Q: A lone phenylalanine sits among the aliphatic side chains on the helices of this target, the exodeoxyribonuclease 7 small subunit from Bacteroidota. I have an 80-residue minibinder designed against that surface.

The target is: MTLKISYEEAFNELQSIVEEIENGEISVDALSEKVKRAAMLIKICKTKLSTTEEDVNKILKELENYTPDAEPAEE

The starting binder is: NNSMMSKKELTEKIREYYMKLAVKIVDESLKILEEEGDTEMAEVLKFIKELAKEASARLAIVIAAIAKAFLKNLKRELAQ

Computed backbone of the complex, before any changes:
């Protein structure tokens, strides 16, 4: 169930972890667990982004060859 | 003329800035962790450092934020 999270869901959880760490006083054990979770989420985001980035790069390459006024909003 | 850098150029500069920041902060954290003998967390931080080196700009920003928050809490724990 949690293994099927989207890139955006993983990224949002990463931001929540940042807020928890910055706002809360947490023990070393709790901090350790949150950082390990963050490392896993970062890996998931990197994997999903790499796959999506390849597909987006193909589209952007075609757009660059065509050069329409379409807006490549983000890279 | 577009007064901003191209989106691609700006994205790369942001990525590089935050990647370098994350690496610097992780290295500081690693120094402390190794002095304290916390090899398990040091391995986690080394893994995060390697992820930062290949992260997108958006992800690098978050990694730097995590590294900063972790270092802040690590220093707080040591101050006690």
């Amino acid at each position: 169930m949690t293994l099927k999270i989207s890139y955006e869901e993983a990224f949002n959880e990463l931001q929540s972890i940042v807020e928890e760490i910055e706002n809360g006083e947490i023990s070393v054990d709790a901090l350790s667990e949150k950082v390990k979770r963050a490392a896993m989420l970062i890996k998931i985001c990197k994997t999903k982004l790499s796959t999506t980035e390849e597909d987006v790069n193909k589209i952007l390459k075609e757009l660059e060859n065509y050069t329409p006024d379409a807006e490549p909003a983000e890279e | 003329n577009n007064s901003m850098m191209s989106k691609k150029e700006l994205t790369e500069k942001i990525r590089e800035y935050y990647m370098k920041l994350a690496v610097k902060i992780v290295d500081e954290s690693l120094k402390i962790l190794e002095e304290e003998g916390d090899t398990e967390m040091a391995e986690v931080l080394k893994f995060i450092k390697e992820l930062a080196k290949e992260a997108s700009a958006r992800l690098a920003i978050v990694i730097a934020a995590i590294a900063k928050a972790f270092l802040k809490n690590l220093k707080r724990e040591l101050a006690q």

What are the comparisons based on?

A: All structures and outcomes here are computed predictions, and none has been confirmed by experiment. Each step is compared with the working design, the best one up to that point.

Q: Binder F70, on helix 3, rests against target L31 and V35. Would the F70W variant be expected to bind less well than the start?

A: Yes, it is predicted to bind less well, so F70 stays. The variant cannot be placed reliably on the target, leaving its contacts unknown. The double ring may be too bulky here.

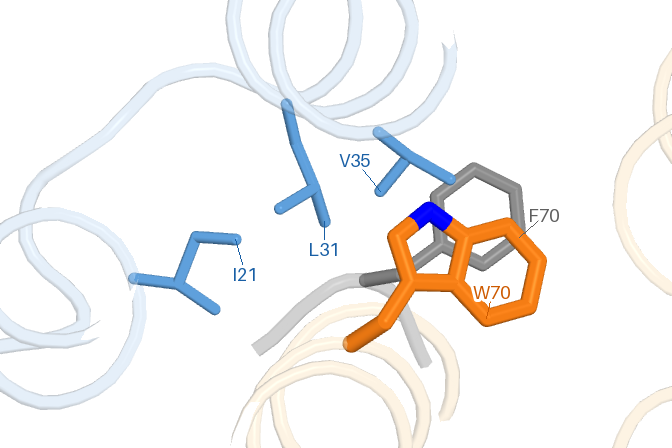
F70W is shown with the old side chain in gray, the new one in orange, and target I21, L31 and V35 in blue. Here and below, any dashes link polar atoms that lie close in one sampled model; the discussion ignores those that don't recur across predictions.

Q: Binder L59, also on helix 3, touches target I42 and C45. Should L59R go into the affinity-maturation round?

A: No, it is predicted to undermine binding. No dependable arrangement of the complex emerges, but a charge is probably costly in such nonpolar surroundings.

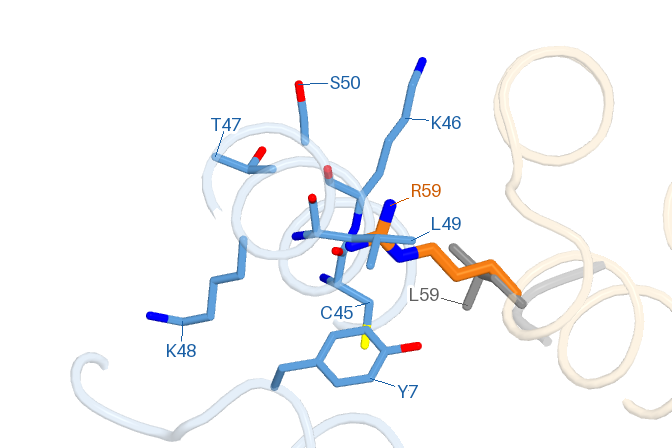
L59R is overlaid on the earlier pose, near target Y7, C45, K46 and L49.

Q: Binder A69 lies against target I21. So if I introduce A69K, does predicted binding go down?

A: Yes, it drops in the prediction, and alanine stays. The complex is too uncertain to read contacts from, though a long, charged side chain may not fit where a methyl group does.

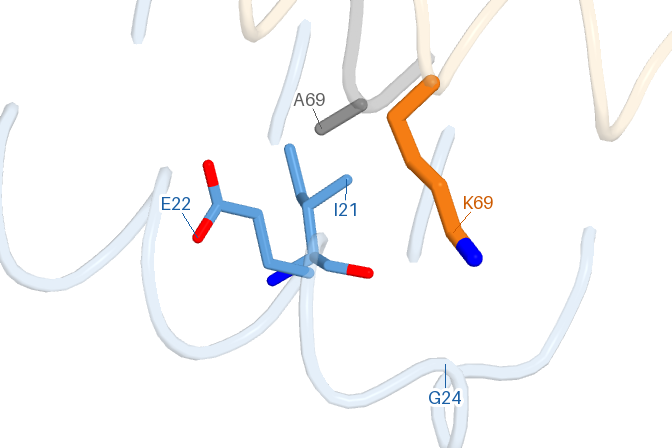
A69K is shown beside target I21, E22 and G24.

Q: Binder A65, a turn earlier, touches target V18. Say what A65R does to the interaction.

A: It greatly tightens the predicted interaction and enters the working design. R65 keeps target V18, reaches target Y66 and forms a salt bridge with target E22. Elsewhere, binder R58 pairs with target E62, binder I66 meets target L14, and binder A69 meets target E22. Arginine probably suits this border, laying its stem over nonpolar surface while its tip reaches an acid.

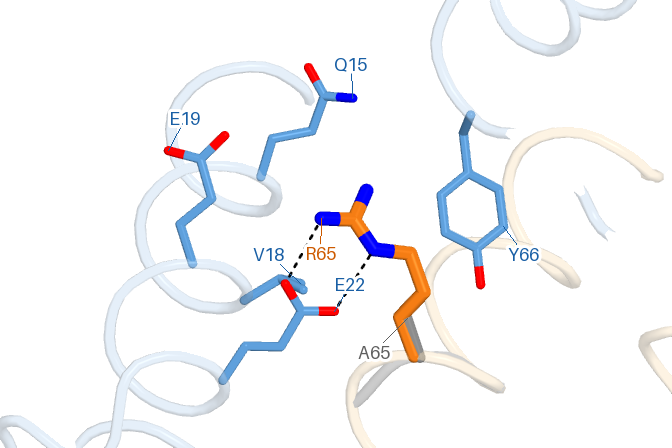
A65R is shown with the old binder overlaid on the new pose, near target Q15, V18, E19, E22 and Y66.

Q: Binder A69 now touches target I21 and E22. Would the A69N variant bind less well than the working design?

A: Yes, far less well by prediction, so A69 remains. Asparagine has the same neighbors, but binder I66 loses target L14 and binder F70 loses target V35, while binder L10 gains target L60. Taken with lysine, this suggests that larger polar side chains disturb a close fit between the helices.

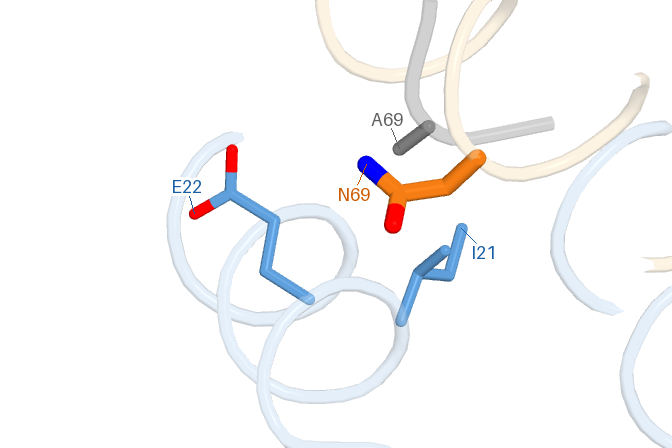
A69N is shown beside target I21 and E22.

Q: Binder I66, midway along helix 3, contacts target L14 and V18. Should I66L go into the maturation round?

A: Yes, it is predicted to boost binding and is carried forward. L66 keeps target V18 and trades target L14 for A38. Since the size is unchanged, the gain probably comes from shape, with leucine's more distant branch spanning the two target helices.

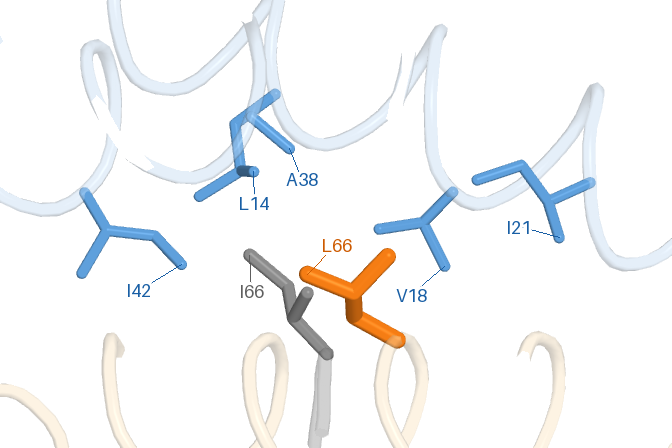
I66L is shown among target L14, V18, I21, A38 and I42.

Q: Binder F70 still sits against target L31 and V35. If I introduce F70Y, does binding go down?

A: No, predicted binding holds steady, and the working design keeps F70. Tyrosine touches the same pair, so the site seems to accept an added hydroxyl more readily than tryptophan's second ring.

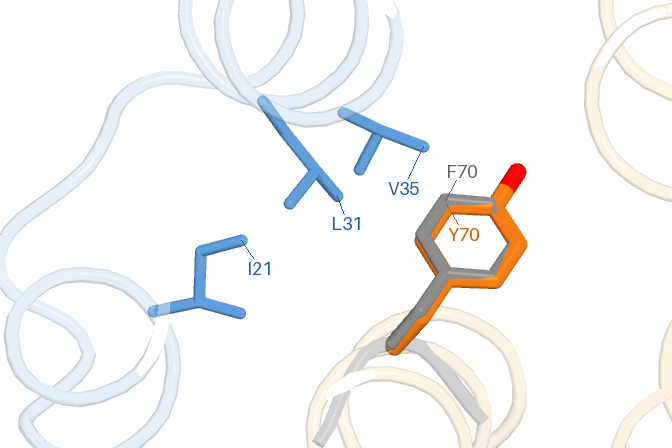
F70Y is shown with target I21, L31 and V35.

Q: Binder E77, near the end of helix 3, touches target V28. What does E77I do to the interaction?

A: It tightens the modelled interaction and joins the working design. I77 still meets target V28, while binder N73 picks up target I26 and L31, and binder R76 reaches target E25. A nonpolar partner probably suits valine better than a carboxylate does, and may help this end settle against the target's loop.

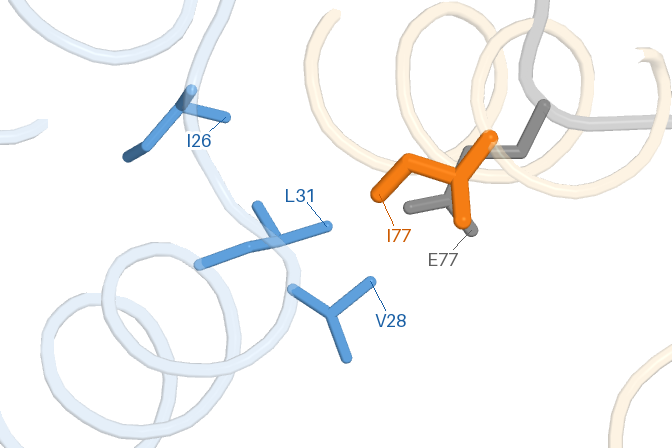
E77I is shown near target I26, V28 and L31.

Q: With binder I77 on target V28, would the I77Y variant bind less well?

A: No, it is predicted to bind about as well, and I77 stays. Tyrosine hydrogen-bonds to the backbone of target I26 and S27 and touches target S27, V28 and L31. However, binder N73 and R76 lose their newly gained contacts, so gains and losses may cancel.

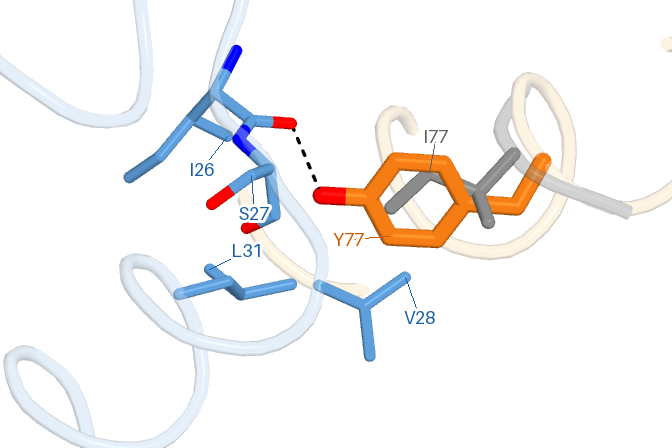
I77Y is shown with the old binder superposed on the new pose, beside target I26, S27, V28 and L31.

Q: Binder L59 now nestles among target F11, that lone phenylalanine, and target I42 and C45. Does L59Y belong in the maturation round?

A: No, it is predicted to undermine binding severely. Tyrosine keeps target F11 and C45 but exchanges I42 for L14, and binder M41 loses target V35. Like arginine, it is probably too large and polar for a place that leucine fits.

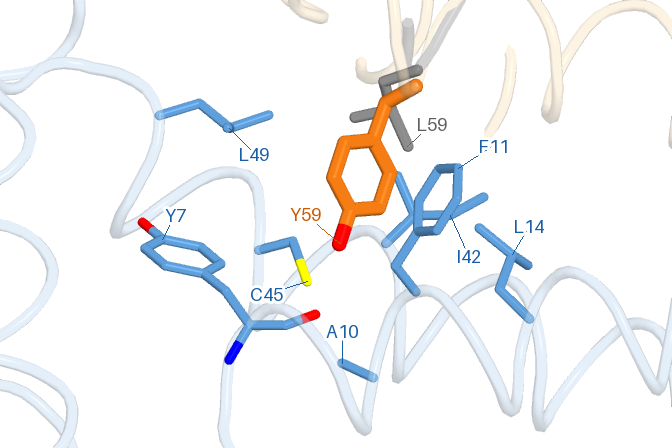
L59Y is shown among target Y7, F11, L14, I42 and C45.

Q: Binder F70 touches target L31 and V35 as before. If I introduce F70Y with I77 now present, does binding drop?

A: No, it again holds steady in the prediction, and F70 is retained. Both ring contacts persist, although binder R76 loses target E25. The hydroxyl appears to add nothing useful.

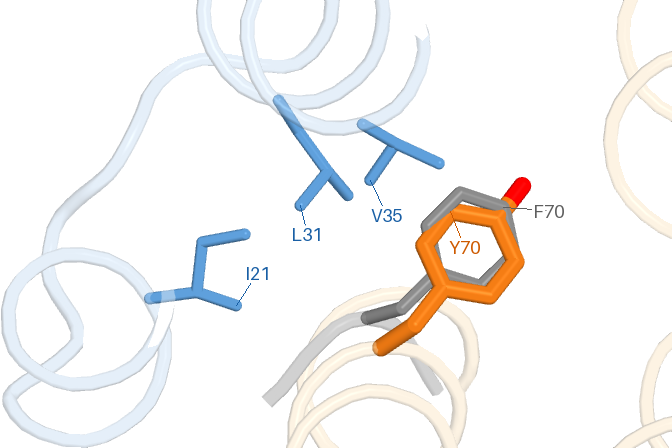
F70Y is shown next to target I21, L31 and V35.

Q: On helix 2, binder L51 lies across target I42, K43 and K46. Say what L51A does to the interaction.

A: Nothing notable; the predicted interaction holds, and L51 stays. Alanine only grazes target I42 and K46. Binder E54 loses its packing against target K46, while binder M41 gains target K36. Leucine's bulk seems dispensable here.

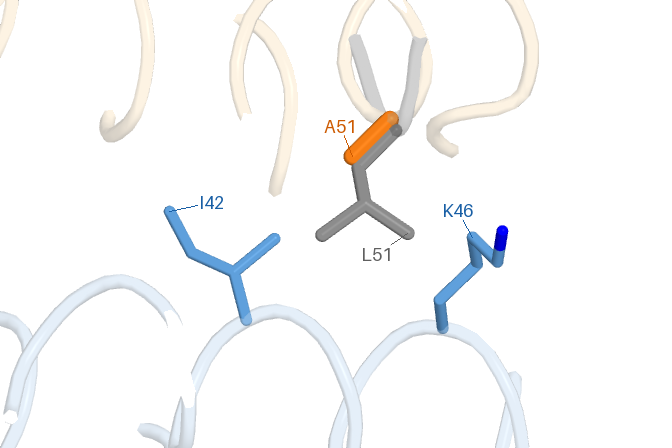
L51A is shown with the old binder overlaid on the new pose, near target I42 and K46.

Q: Binder F47, a turn away, contacts target A39 and K43. Would the F47Y variant bind less well?

A: No, about as well by prediction, so it is not adopted. Tyrosine keeps target K43 and loses A39, suggesting that the latter contact contributes little.

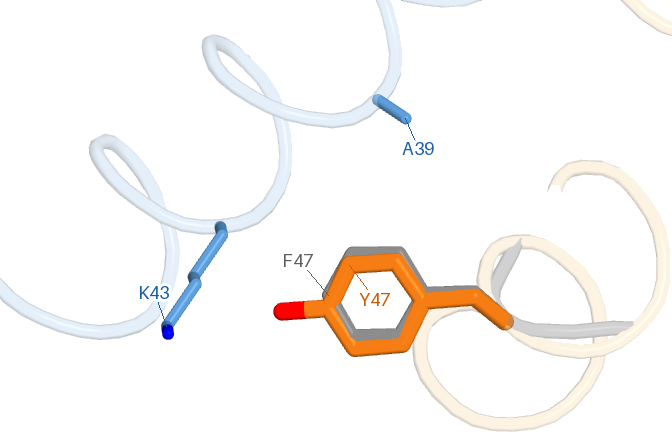
F47Y is shown with the old binder superposed on the new pose, beside target A39 and K43.

Q: Binder E54, on helix 2, forms a salt bridge with target K46. Should E54W go into the maturation round?

A: It is optional, since predicted binding seems unaffected, and E54 stays. Tryptophan leans on target K46 without the charge pairing. Either that bridge is worth little or contact with the lysine's stem compensates.

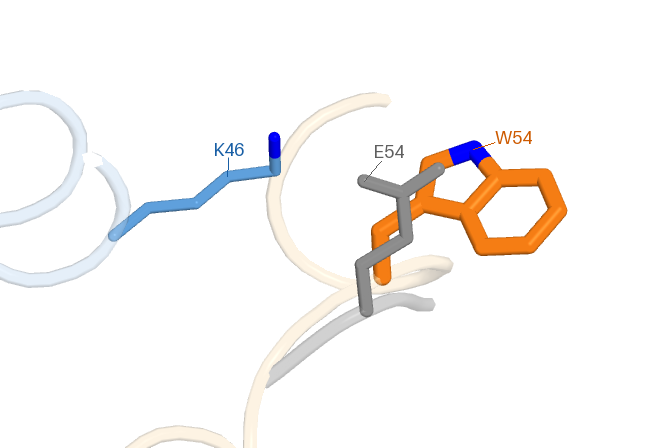
E54W is shown beside target K46.

Q: Back at binder F47, against target A39 and K43, does binding go down if I introduce F47E?

A: No, computed binding holds steady, and F47 remains. Glutamate forms a salt bridge with target K43, perhaps offsetting the lost ring. Binder L51 loses target K46, while binder K7 gains target V56 and binder Y18 gains target L63 and Y66.

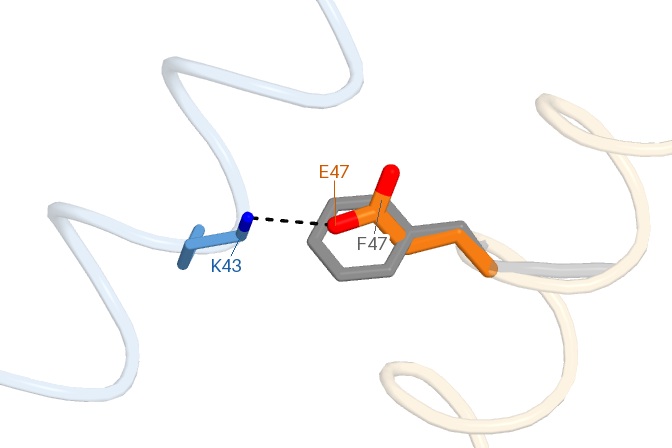
F47E is shown with the old binder overlaid on the new pose, near target K43.

Q: Binder E40, early in helix 2, makes a salt bridge with target K36. What does E40Q do to the interaction?

A: Nothing notable in the prediction, and E40 is kept. Glutamine loses the bridge and only brushes target K36. The pairing probably matters little, as is common where water competes for charges.

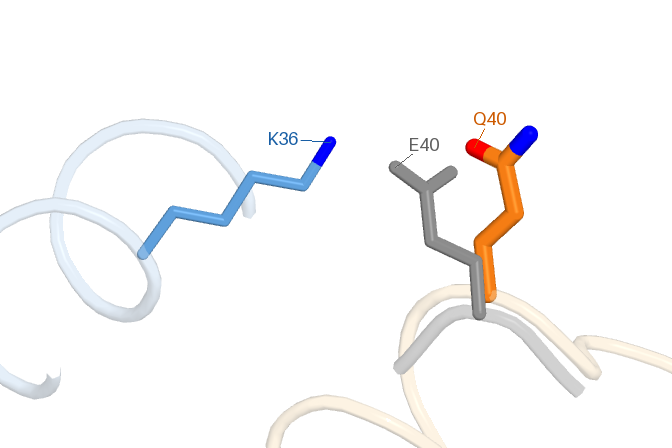
E40Q is shown beside target K36.

Q: Binder L51 still contacts target I42, K43 and K46. Would the L51P variant bind less well?

A: Yes, it is expected to bind less well and is set aside. Proline makes only a glancing contact with target K46, and binder V44 gains target V35. Because alanine is tolerated, the likely cause is the backbone: proline lacks an amide hydrogen and can distort helix 2.

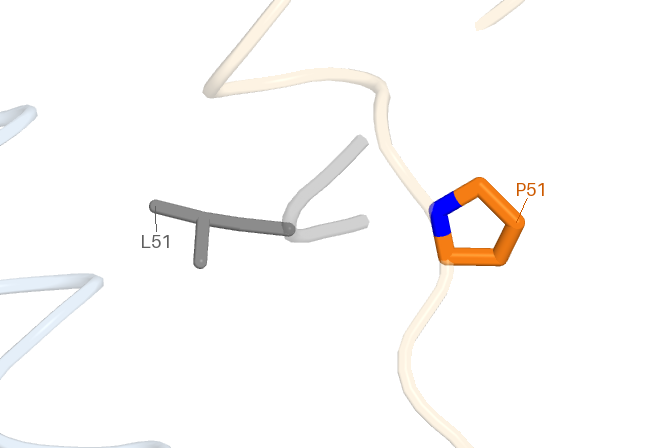
L51P is shown with the old binder overlaid on the new pose and no target residue close enough to draw.

Q: Binder V62, on helix 3, touches target F11 and L14. Should V62R go into the maturation round?

A: It is optional; modelled binding seems unchanged, and V62 stays. Arginine keeps both contacts, hydrogen-bonds to target Q15 and forms a salt bridge with target E62. Binder K7, L10 and I14 meet target V56, L60 and L63 respectively, but binder L59 loses target F11. The contacts do not explain why these additions bring no benefit.

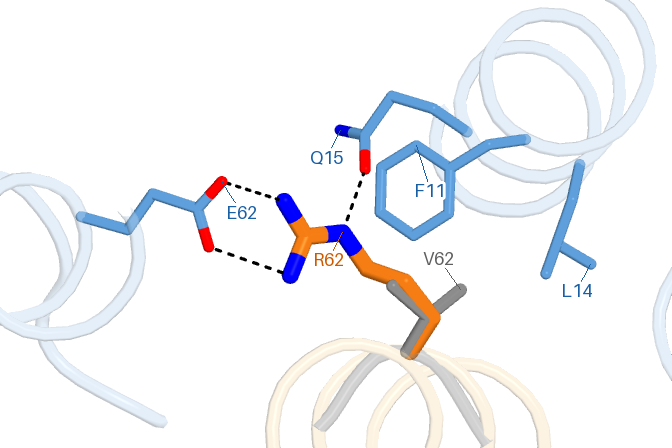
V62R is shown with the old binder superposed on the new pose, among target F11, L14, Q15 and E62.

Q: Binder L74, late in helix 3, just skims target L31. So if I introduce L74M, does binding go down?

A: No, it is predicted to hold steady, and L74 stays. Methionine hardly reaches target L31 either, so the position is probably peripheral.

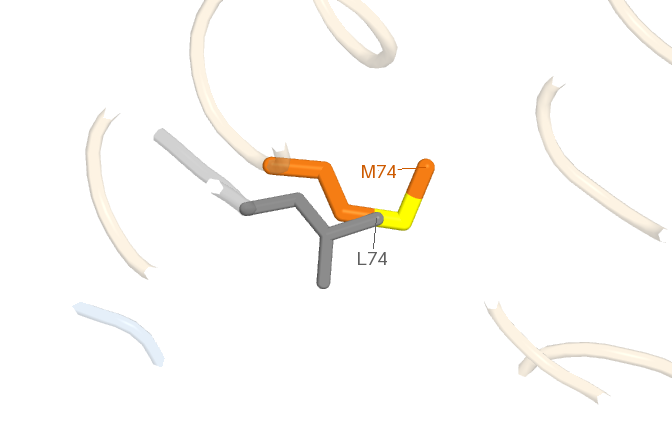
L74M is shown with no target residue near enough to draw.

Q: Which design comes out best overall?

A: The one carrying A65R+I66L+E77I, which is predicted to bind far better than the start and has a confidently modelled interface.

Its sequence is: NNSMMSKKELTEKIREYYMKLAVKIVDESLKILEEEGDTEMAEVLKFIKELAKEASARLAIVIARLAKAFLKNLKRILAQ

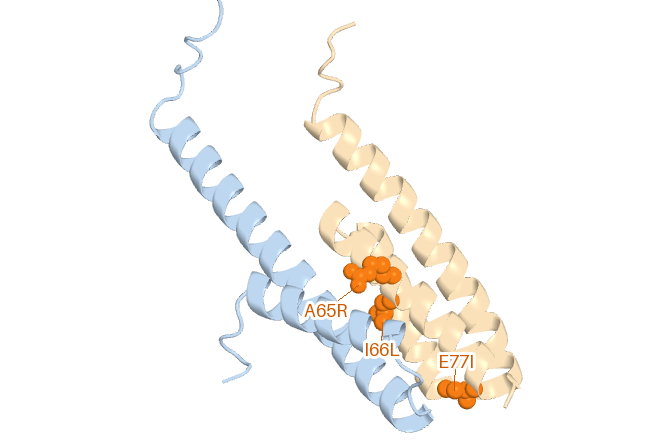
The whole final complex is shown with the target in pale blue, the binder in pale orange and the A65R+I66L+E77I side chains as orange spheres.

Q: What does this target want from a binder?

A: The predictions favor a closely fitted nonpolar face on binder helix 3. That means leucine at 59 against target F11, I42 and C45, leucine at 66 between target V18 and A38, alanine at 69 beside target I21, and phenylalanine or tyrosine at 70 over target L31 and V35. At the borders they favor arginine at binder 65, pairing with target E22, and isoleucine or tyrosine over glutamate at binder 77, by target V28.

Binder positions 40, 47, 51 and 54 on helix 2 are more forgiving, as are 62 and 74 for the substitutions tried, and an extra salt bridge does not reliably help. In the binder, the predictions argue against arginine or tyrosine at 59, lysine or asparagine at 69, tryptophan at 70 and a helix-breaking proline at 51.